# Editing an antibody Fv against a streptococcal DHHA1 domain-containing protein

The target is a DHHA1 domain-containing protein from Streptococcus: AMSGIDATFVVSKNTQGYVSISARSRSKINVQRIMENMGGGGHFNLSAAQIKDLTVAEVTRKLNQEIIDEVIKKEEVIVE

The starting Fv, numbered sequentially along each chain: VH: QVQLKQSDAELVKPGASVKISCKASGYTFTRHPMHWVKQKPEQGLDWIGYINAGFGVTKYNEKFKDKVTLTADKSSSTASMHLNSLTSEDSAVYFCKRSDDDFYYWGQGTTLTVSS VL: DILMTQSHKFMSTSVGDRVSITCKASQDISYLLAWYQQKPGRSPKVLIYSADNRYTGVPDRFTGSGSGTDFTLTISNVQSEDLTDYFCQQDYSTPRTFGVGTKLELK

Co-folded model of the target and the binder:
């Protein structure tokens, strides 16, 4: 788990066969920007995306990259 | 170096359609949404929407969803904005932009003049 | 939509002065505000992001402050090249919205 980061991402396959991401932040992590990079959006602290034609594993890998990039930019990165 | 190069100014008649393009270089086009902004004197700036070429997704400001269609060509790293049924209210400078945290890159702008 | 209000369309100043430009959001946007400078015929240039972070290459005389609903761009030691337009943008929610701008003019 990332210390000093208070953002939660839930990745699951929905009943329509899409991979859904729900994102919530209680910190300076901008989940709106992360979700826009994943083809979704919403608000700074509550955002979502729906992704076609990728597996949960593929979506998780892309999401992890976007989280890392956003967290490093905010200078709140503590990687353990 | 990131560059966003927009197509040339357009002078068009009311009722016509137009395409404004934005060619991206210096970054992975499919990893970052391309946003579009309209600027009119006295009215400021309006966010039009974005296209995420990597996931094939568009989002529109409700104000523009019947006026604007956003497309992207991954092979040429080019985003395009299509405006239909032009009126004098569409006369403006249009910008493409990439706005991740520390990456506030704007195209040079494309002036659209709709004149009868 | 979140309305961004810049109460002064025009502000007069002199080279060497300190001036503050304000921006008010119609709801709490936390710190998610950017300030832009725009010279005539040019595209906007970001000065400040996340309310108080100076973008790379922006002179120290530009300082952002505020959070919630009230935000300020302060220019210390105004230079002649600073006499141009400034506007804010909220990055809190979709649709992103902008202030209409404040033009800084020579007194």
């Amino acid at each position: 788990a990332m210390s000093g980061i208070d953002a939660t991402f839930v990745v699951s396959k929905n009943t329509q066969g899409y991979v859904s991401i729900s994102a919530r932040s209680r910190s300076k992590i901008n989940v709106q920007r992360i979700m826009e990079n994943m083809g979704g959006g919403g608000h700074f602290n509550l955002s979502a995306a729906q992704i076609k034609d990728l597996t949960v594993a593929e979506v998780t890998r892309k999401l992890n990259q976007e989280i890392i990039d956003e967290v490093i930019k905010k200078e709140e990165v503590i990687v353990e | 170096q990131v560059q966003l190069k927009q197509s040339d100014a357009e002078l068009v008649k009311p009722g016509a359609s137009v395409k404004i393009s934005c060619k991206a270089s210096g970054y992975t086009f499919t990893r970052h949404p391309m946003h579009w902004v309209k600027q009119k004197p006295e009215q400021g700036l309006d966010w039009i929407g974005y296209i995420n070429a990597g996931f094939g997704v568009t989002k529109y400001n409700e104000k523009f969803k019947d006026k604007v269609t956003l497309t992207a060509d991954k092979s040429s790293s080019t985003a395009s904005m299509h405006l239909n049924s032009l009126t004098s209210e569409d006369s403006a400078v249009y910008f493409c932009k990439r706005s991740d945290d520390d990456f506030y890159y704007w195209g040079q702008g494309t002036t659209l003049t709709v004149s009868s | 939509d979140i309305l961004m209000t810049q109460s002064h369309k025009f502000m007069s100043t002199s080279v060497g002065d300190r001036v503050s430009i304000t921006c008010k959001a119609s709801q709490d946007i936390s710190y998610l505000l950017a300030w832009y400078q725009q010279k005539p015929g040019r595209s906007p240039k970001v000065l400040i992001y996340s309310a108080d972070n100076r973008y790379t290459g922006v002179p120290d005389r530009f300082t952002g402050s505020g959070s919630g609903t009230d935000f300020t761009l302060t220019i210390s030691n105004v230079q002649s090249e600073d006499l141009t337009d400034y506007f804010c943008q909220q990055d809190y929610s979709t649709p992103r919205t902008f202030g209409v701008g404040t033009k800084l003019e020579l007194k």

All structures and binding effects described here are computed, not measured.

## Heavy N52R and K59R

Q: What do arginines at heavy 52 and 59 do?

A: The N52R and K59R variant underperforms the starting design in silico. Heavy Asn52 originally hydrogen-bonds to the backbone of target Glu36 and Asn37, while heavy Lys59 rests against target Gly40. Arginine may be too bulky so near the target backbone, but the variant cannot be placed reliably.

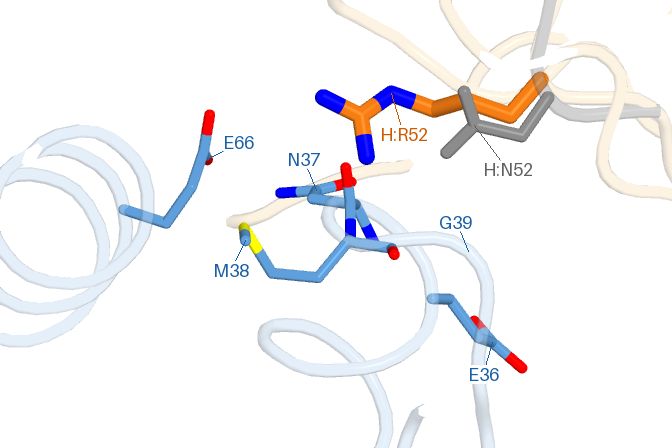
Heavy N52R overlaid on the earlier pose, with the old side chain gray, the new one orange, and target Glu36, Asn37, Met38, Gly39 and Glu66 blue. The close-ups each come from a single predicted structure, whose polar contacts are dashed; the text counts only contacts that most of the models share.

## Heavy Y50S and light R96P

Q: How does heavy Y50S fare with light R96P?

A: Predicted binding is reduced. Both original residues meet target Glu36: heavy Tyr50 lies against it while hydrogen-bonding to the target Gly40 backbone, and light Arg96 forms a salt bridge. The new pose is uncertain, but serine lacks the reach and proline the charge to replace them.

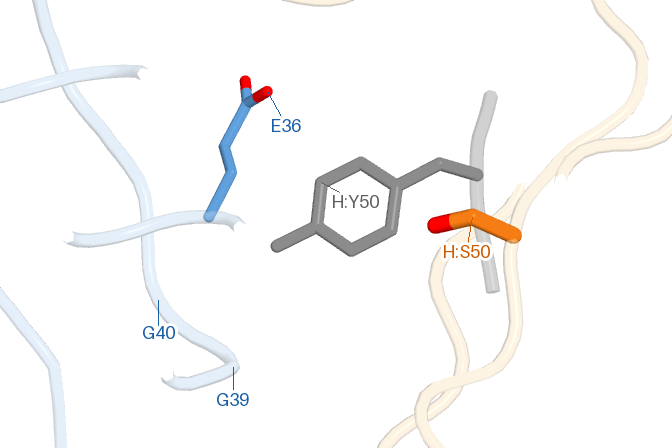
Heavy Y50S beside target Glu36, Gly39 and Gly40.

## Heavy Y50R, light Y92F and light R96N

Q: What about heavy Y50R with light Y92F and R96N?

A: This combination is expected to reduce affinity. No dependable pose emerges. Phenylalanine could preserve light Tyr92's contact with target Phe44, so suspicion falls on again replacing the partners of target Glu36, though no edit is isolated.

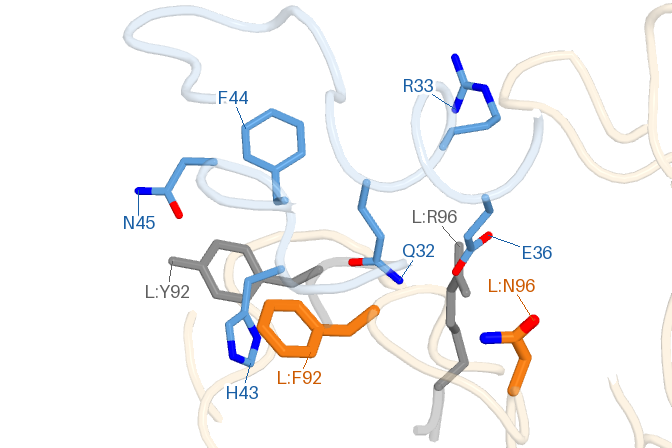
Light Y92F and R96N near target Gln32, Glu36 and Phe44.

## Heavy N52K

Q: What happens with heavy N52K alone?

A: The modelled interaction gets weaker. Lysine's contacts are unresolved, but both long, positive replacements have now fared poorly, suggesting that compact asparagine better fits the backbone of target Glu36 and Asn37.

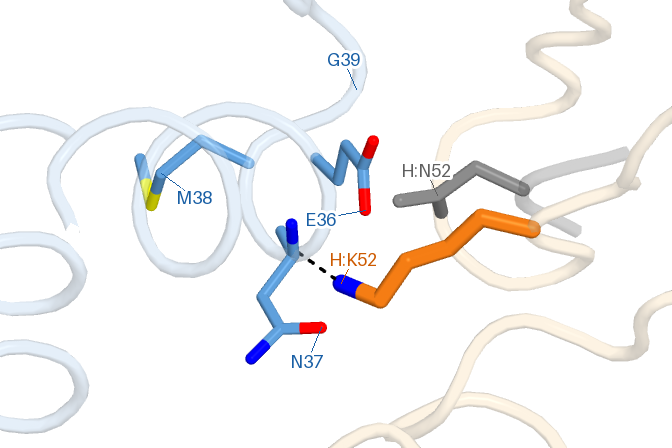
Heavy N52K beside target Glu36, Asn37, Met38 and Gly39.

## Light Y92S

Q: What does shrinking light Tyr92 to serine do?

A: Y92S leaves predicted binding essentially unchanged and is not kept. Ring contact with target Phe44 disappears, but the binder's backbone still hydrogen-bonds to target Gln32 and Phe44. Those bonds need no ring, which may explain the tolerance.

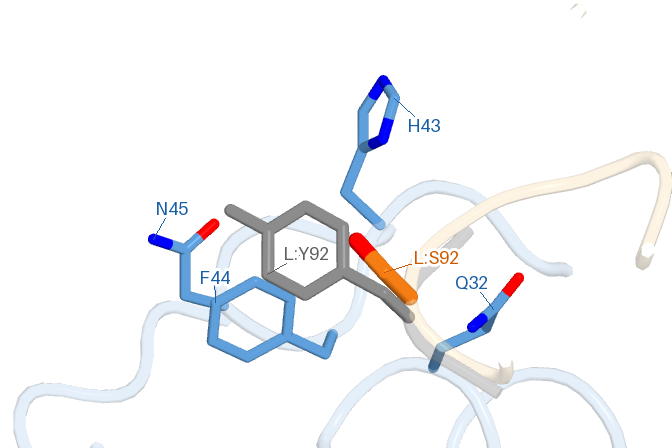
Light Y92S with target Gln32, His43, Phe44 and Asn45.

## Heavy F55P, light Y31H and light S93T

Q: How do heavy F55P and light Y31H and S93T perform together?

A: They underperform in silico. Originally, heavy Phe55 nestles among target Met38, Ile51, Leu54 and Lys62, light Tyr31 meets target Lys28 and Phe44, and light Ser93 touches target His43. Losing phenylalanine from that largely hydrophobic patch is a plausible cause, but there is no trustworthy pose to check.

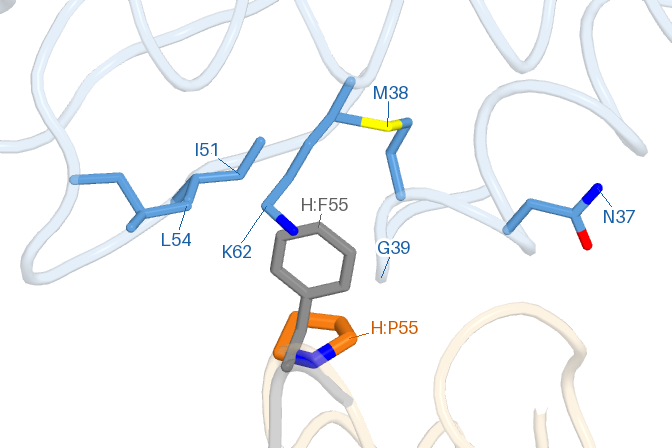
Heavy F55P overlaid on the earlier pose, near target Met38, Ile51, Leu54 and Lys62.

## Heavy G54Y

Q: What follows when heavy Gly54 becomes tyrosine?

A: Predicted binding is improved, and G54Y enters the running best. Glycine has no steady contact, whereas tyrosine reaches target Lys62. Its ring probably adds useful surface against the long lysine side chain, even though heavy Arg31 now sits near that same positive charge.

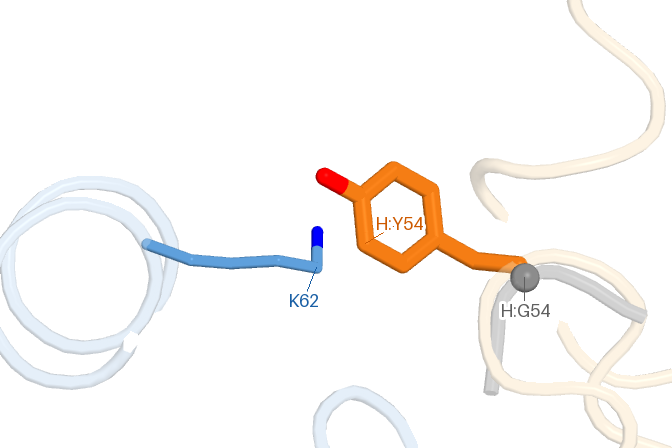
Heavy G54Y beside target Lys62.

## Light T94V

Q: What is the effect of light T94V?

A: The modelled interface deteriorates. Light Thr94 hydrogen-bonds to target Gln32 through both side chain and backbone, and pairs with the target Gly42 backbone. Valine is similarly shaped but has no hydroxyl, so that group probably matters, although the variant's placement is uncertain.

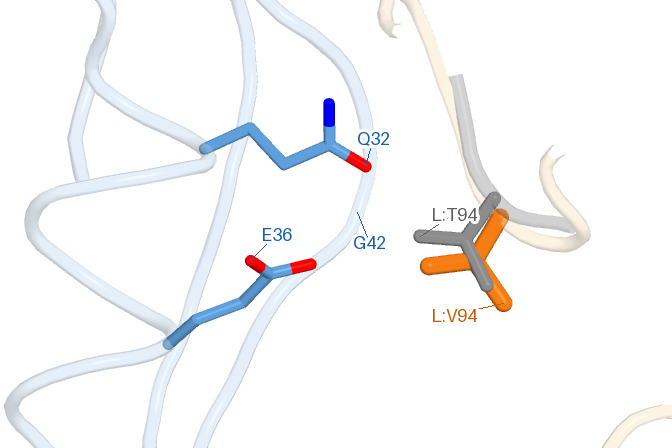
Light T94V with target Gln32, Glu36 and Gly42.

## Heavy Y54F and light T94D

Q: And heavy Y54F paired with light T94D?

A: Predicted binding is sharply reduced. The ring beside target Lys62 loses its hydroxyl, and light 94 trades threonine for a negative charge near target Glu36. Repulsion is a reasonable guess, but the pose is unresolved and either edit could contribute.

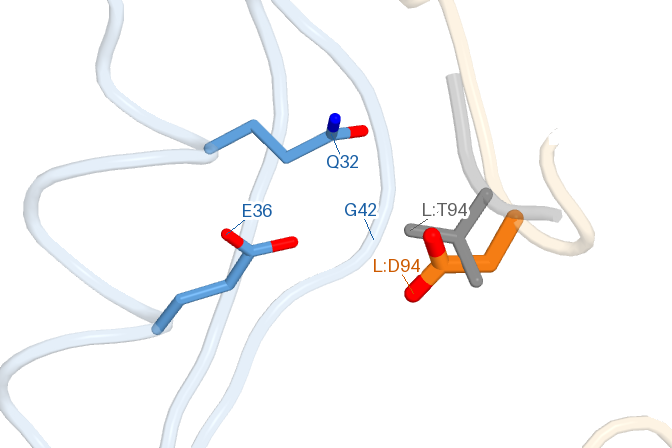
Light T94D with target Gln32, Glu36 and Gly42.

## Heavy P33I and D101Y

Q: What comes of combining heavy P33I and D101Y?

A: The pair outperforms the running best in silico and is carried forward. Heavy Ile33 keeps proline's contact with target Glu36 but not Asn37. Heavy 101 exchanges a salt bridge to target Arg33 for hydrogen bonds to target Asn37 and Glu66 and contact with Asp69 and Glu70. Neutral tyrosine may suit this acidic stretch better, though neither edit is tested alone.

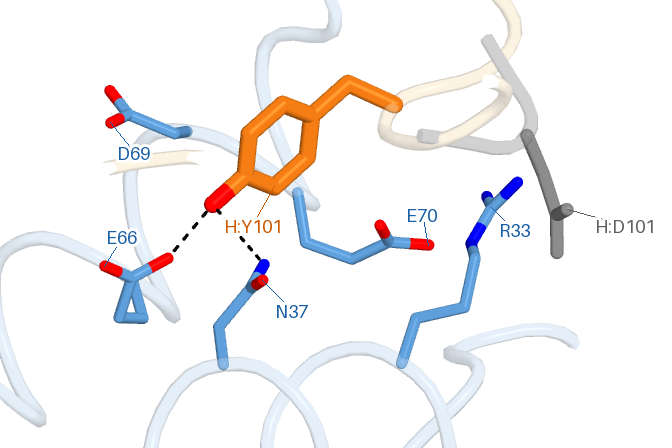
Heavy D101Y, with the old binder overlaid on the new pose, near target Arg33, Asn37, Glu66, Asp69 and Glu70.

## Light Y92S in a new background

Q: How does light Y92S behave in the current running best?

A: Predicted binding again holds level, and tyrosine stays. Serine keeps the backbone hydrogen bond to target Gln32, still touches target Phe44 and gains a backbone bond to it. That may offset light Tyr31 losing contact with the same residue.

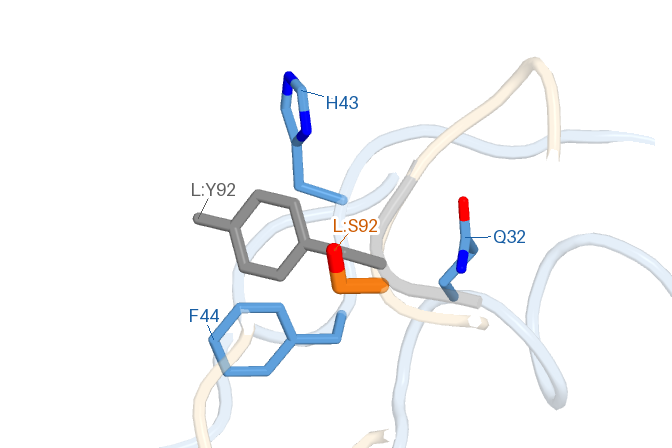
Light Y92S beside target Gln32, His43 and Phe44.

## Heavy Y27R, R31N and S99E

Q: What do heavy Y27R, R31N and S99E do together?

A: The modelled interaction gets weaker. Heavy 27 loses contact with target Glu76, and heavy Glu99 finds no steady partner. Heavy Asn31 touches target Asn37 but forfeits arginine's salt bridges to target Glu66 and Asp69. Poorer charge pairing with this acidic helix may contribute.

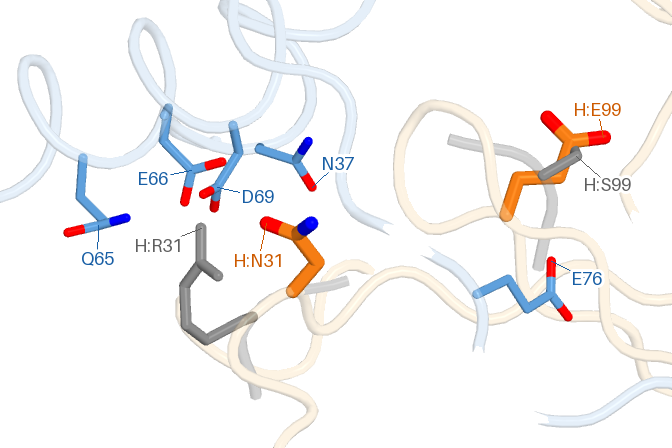
Heavy R31N and S99E with target Asn37, Glu66, Asp69 and Glu76.

## Heavy H32Y, D102S and F103E

Q: How does a variant with heavy H32Y, D102S and F103E compare?

A: It underperforms in silico. Heavy Tyr32 gains a hydrogen bond to target Lys73, but heavy Ser102 gives up salt bridges to target Arg33 and Lys73. Heavy Glu103 also loses phenylalanine's contacts with target Lys73, Lys74 and Glu75. The losses apparently outweigh the gains.

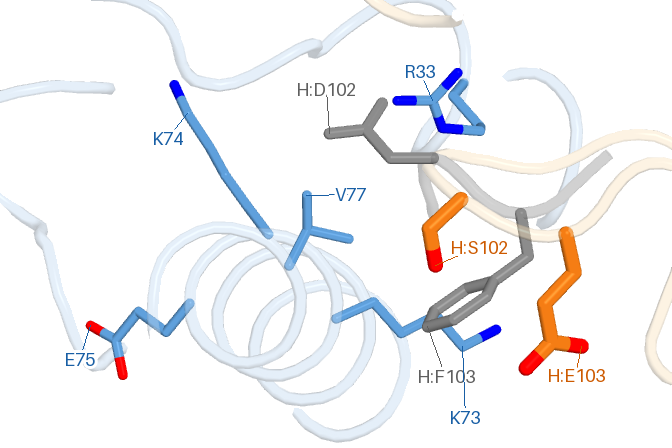
Heavy D102S and F103E near target Arg33, Lys73, Lys74, Glu75 and Val77.

## Heavy F103E

Q: What does heavy F103E do by itself?

A: It is expected to reduce affinity. Despite target Lys73 and Lys74 nearby, glutamate makes no lasting contact, and heavy Thr28 loses its hydrogen bonds to target Glu76. This site seems to favor a broad ring over a complementary charge.

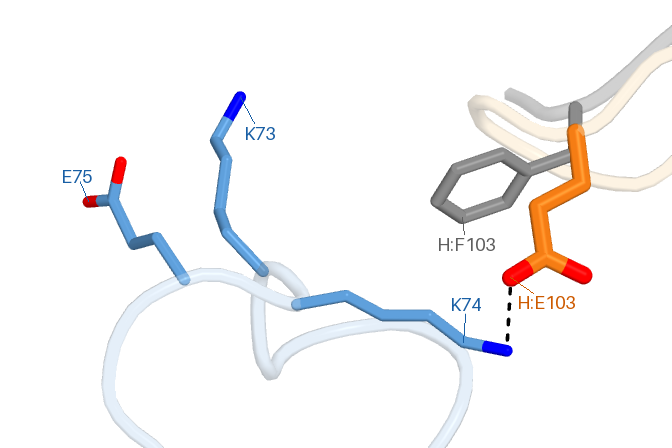
Heavy F103E beside target Lys73, Lys74 and Glu75.

## Light Y92K

Q: What if light Tyr92 becomes lysine?

A: With Y92K, the modelled interface deteriorates. Lysine retains the contacts with target Gln32 and Phe44, so these do not explain the result. The cost may be indirect, since hydrogen bonds vanish from light Asp91 to target Gln32 and from heavy Tyr105 to target Glu75.

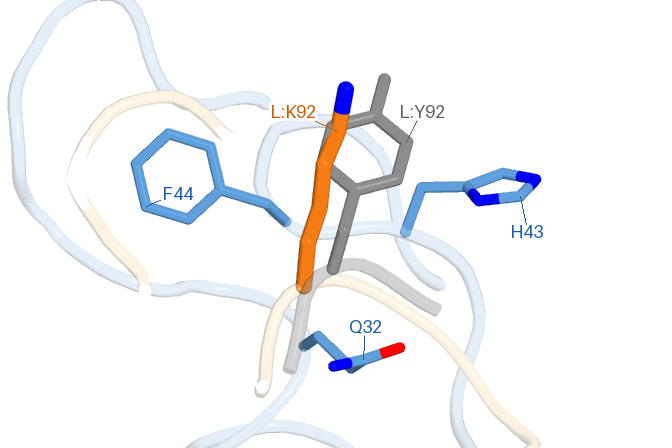
Light Y92K with target Gln32, His43 and Phe44.

## Light P95L

Q: What difference does light P95L make?

A: It is expected to enhance affinity and joins the running best. Neither proline nor leucine steadily touches the target. Elsewhere, the light Ser93 backbone gains a hydrogen bond to target Gln32, and heavy Asn52 and Lys59 regain contact with target Gly39 and Gly40, while heavy Arg31 loses its bridge to target Glu66. Removing proline's constraint may let the loop settle differently.

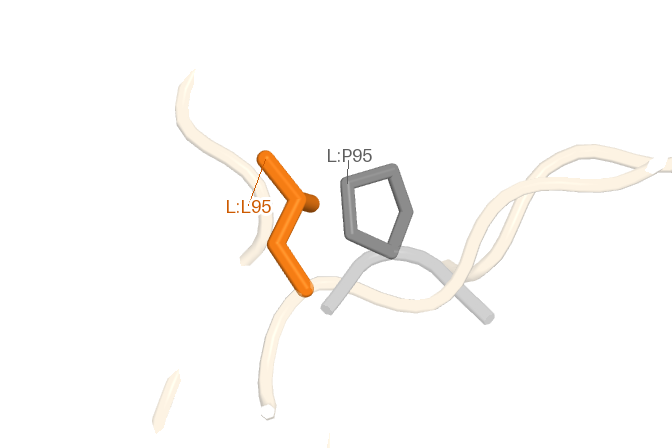
Light P95L, with no target residue close enough to draw.

## Heavy T58V, heavy D102A and light Y31W

Q: What results from heavy T58V and D102A with light Y31W?

A: The modelled interaction gets stronger, and all three edits are kept. Heavy Asp102 has no steady contact by this stage, whereas alanine meets hydrophobic target Val77. Light Trp31 stays against target Phe44 and leans on target Lys28, replacing a hydrogen bond to its backbone. Heavy 58 has no steady contact either way. Added nonpolar contact may explain the gain, but no single edit can be credited.

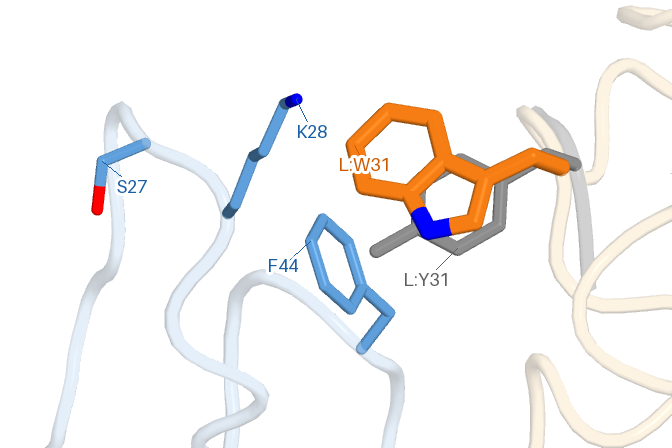
Light Y31W beside target Ser27, Lys28 and Phe44.

## What this target wants

The overall best design: VH: QVQLKQSDAELVKPGASVKISCKASGYTFTRHIMHWVKQKPEQGLDWIGYINAYFGVVKYNEKFKDKVTLTADKSSSTASMHLNSLTSEDSAVYFCKRSDYAFYYWGQGTTLTVSS VL: DILMTQSHKFMSTSVGDRVSITCKASQDISWLLAWYQQKPGRSPKVLIYSADNRYTGVPDRFTGSGSGTDFTLTISNVQSEDLTDYFCQQDYSTLRTFGVGTKLELK

It carries heavy P33I, G54Y, T58V, D101Y and D102A with light Y31W and P95L, and it far outperforms the start in silico.

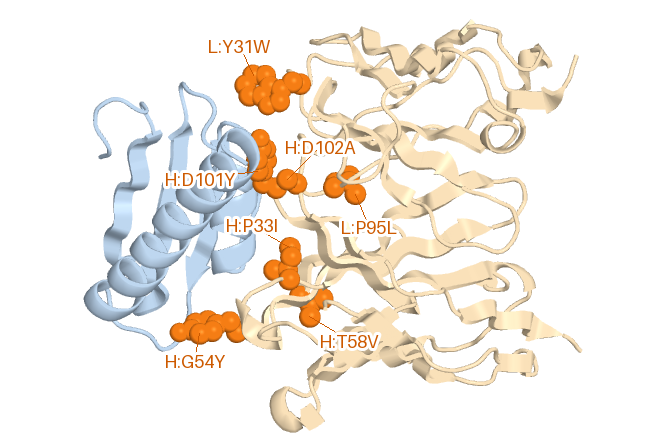
The final complex, with the target pale blue, the binder pale orange and the changed side chains as orange spheres.

The predictions favor a polar center around target Gln32, Glu36 and the adjoining glycine-rich loop. Compact heavy Asn52 and hydroxyl-bearing light Thr94 have support from single edits. The ring and hydroxyl of heavy Tyr50, the positive light Arg96, and heavy Arg31 opposite target Asp69 are supported only by contacts and combined edits.

Around that center, the predictions favor aromatic rings: heavy Tyr54 on target Lys62, heavy Phe55 in the target's Met38 patch, and light Trp31 on target Lys28 and Phe44. Heavy Tyr101, Ala102 and Phe103 finish around target Val77, although this loop's contacts shift between models. Light 92 accepts tyrosine or serine, and light 95 does better with leucine than proline.

The modelled results argue against long, positive side chains at heavy 52, glutamate at heavy 103, lysine at light 92, and giving up the threonine hydroxyl at light 94.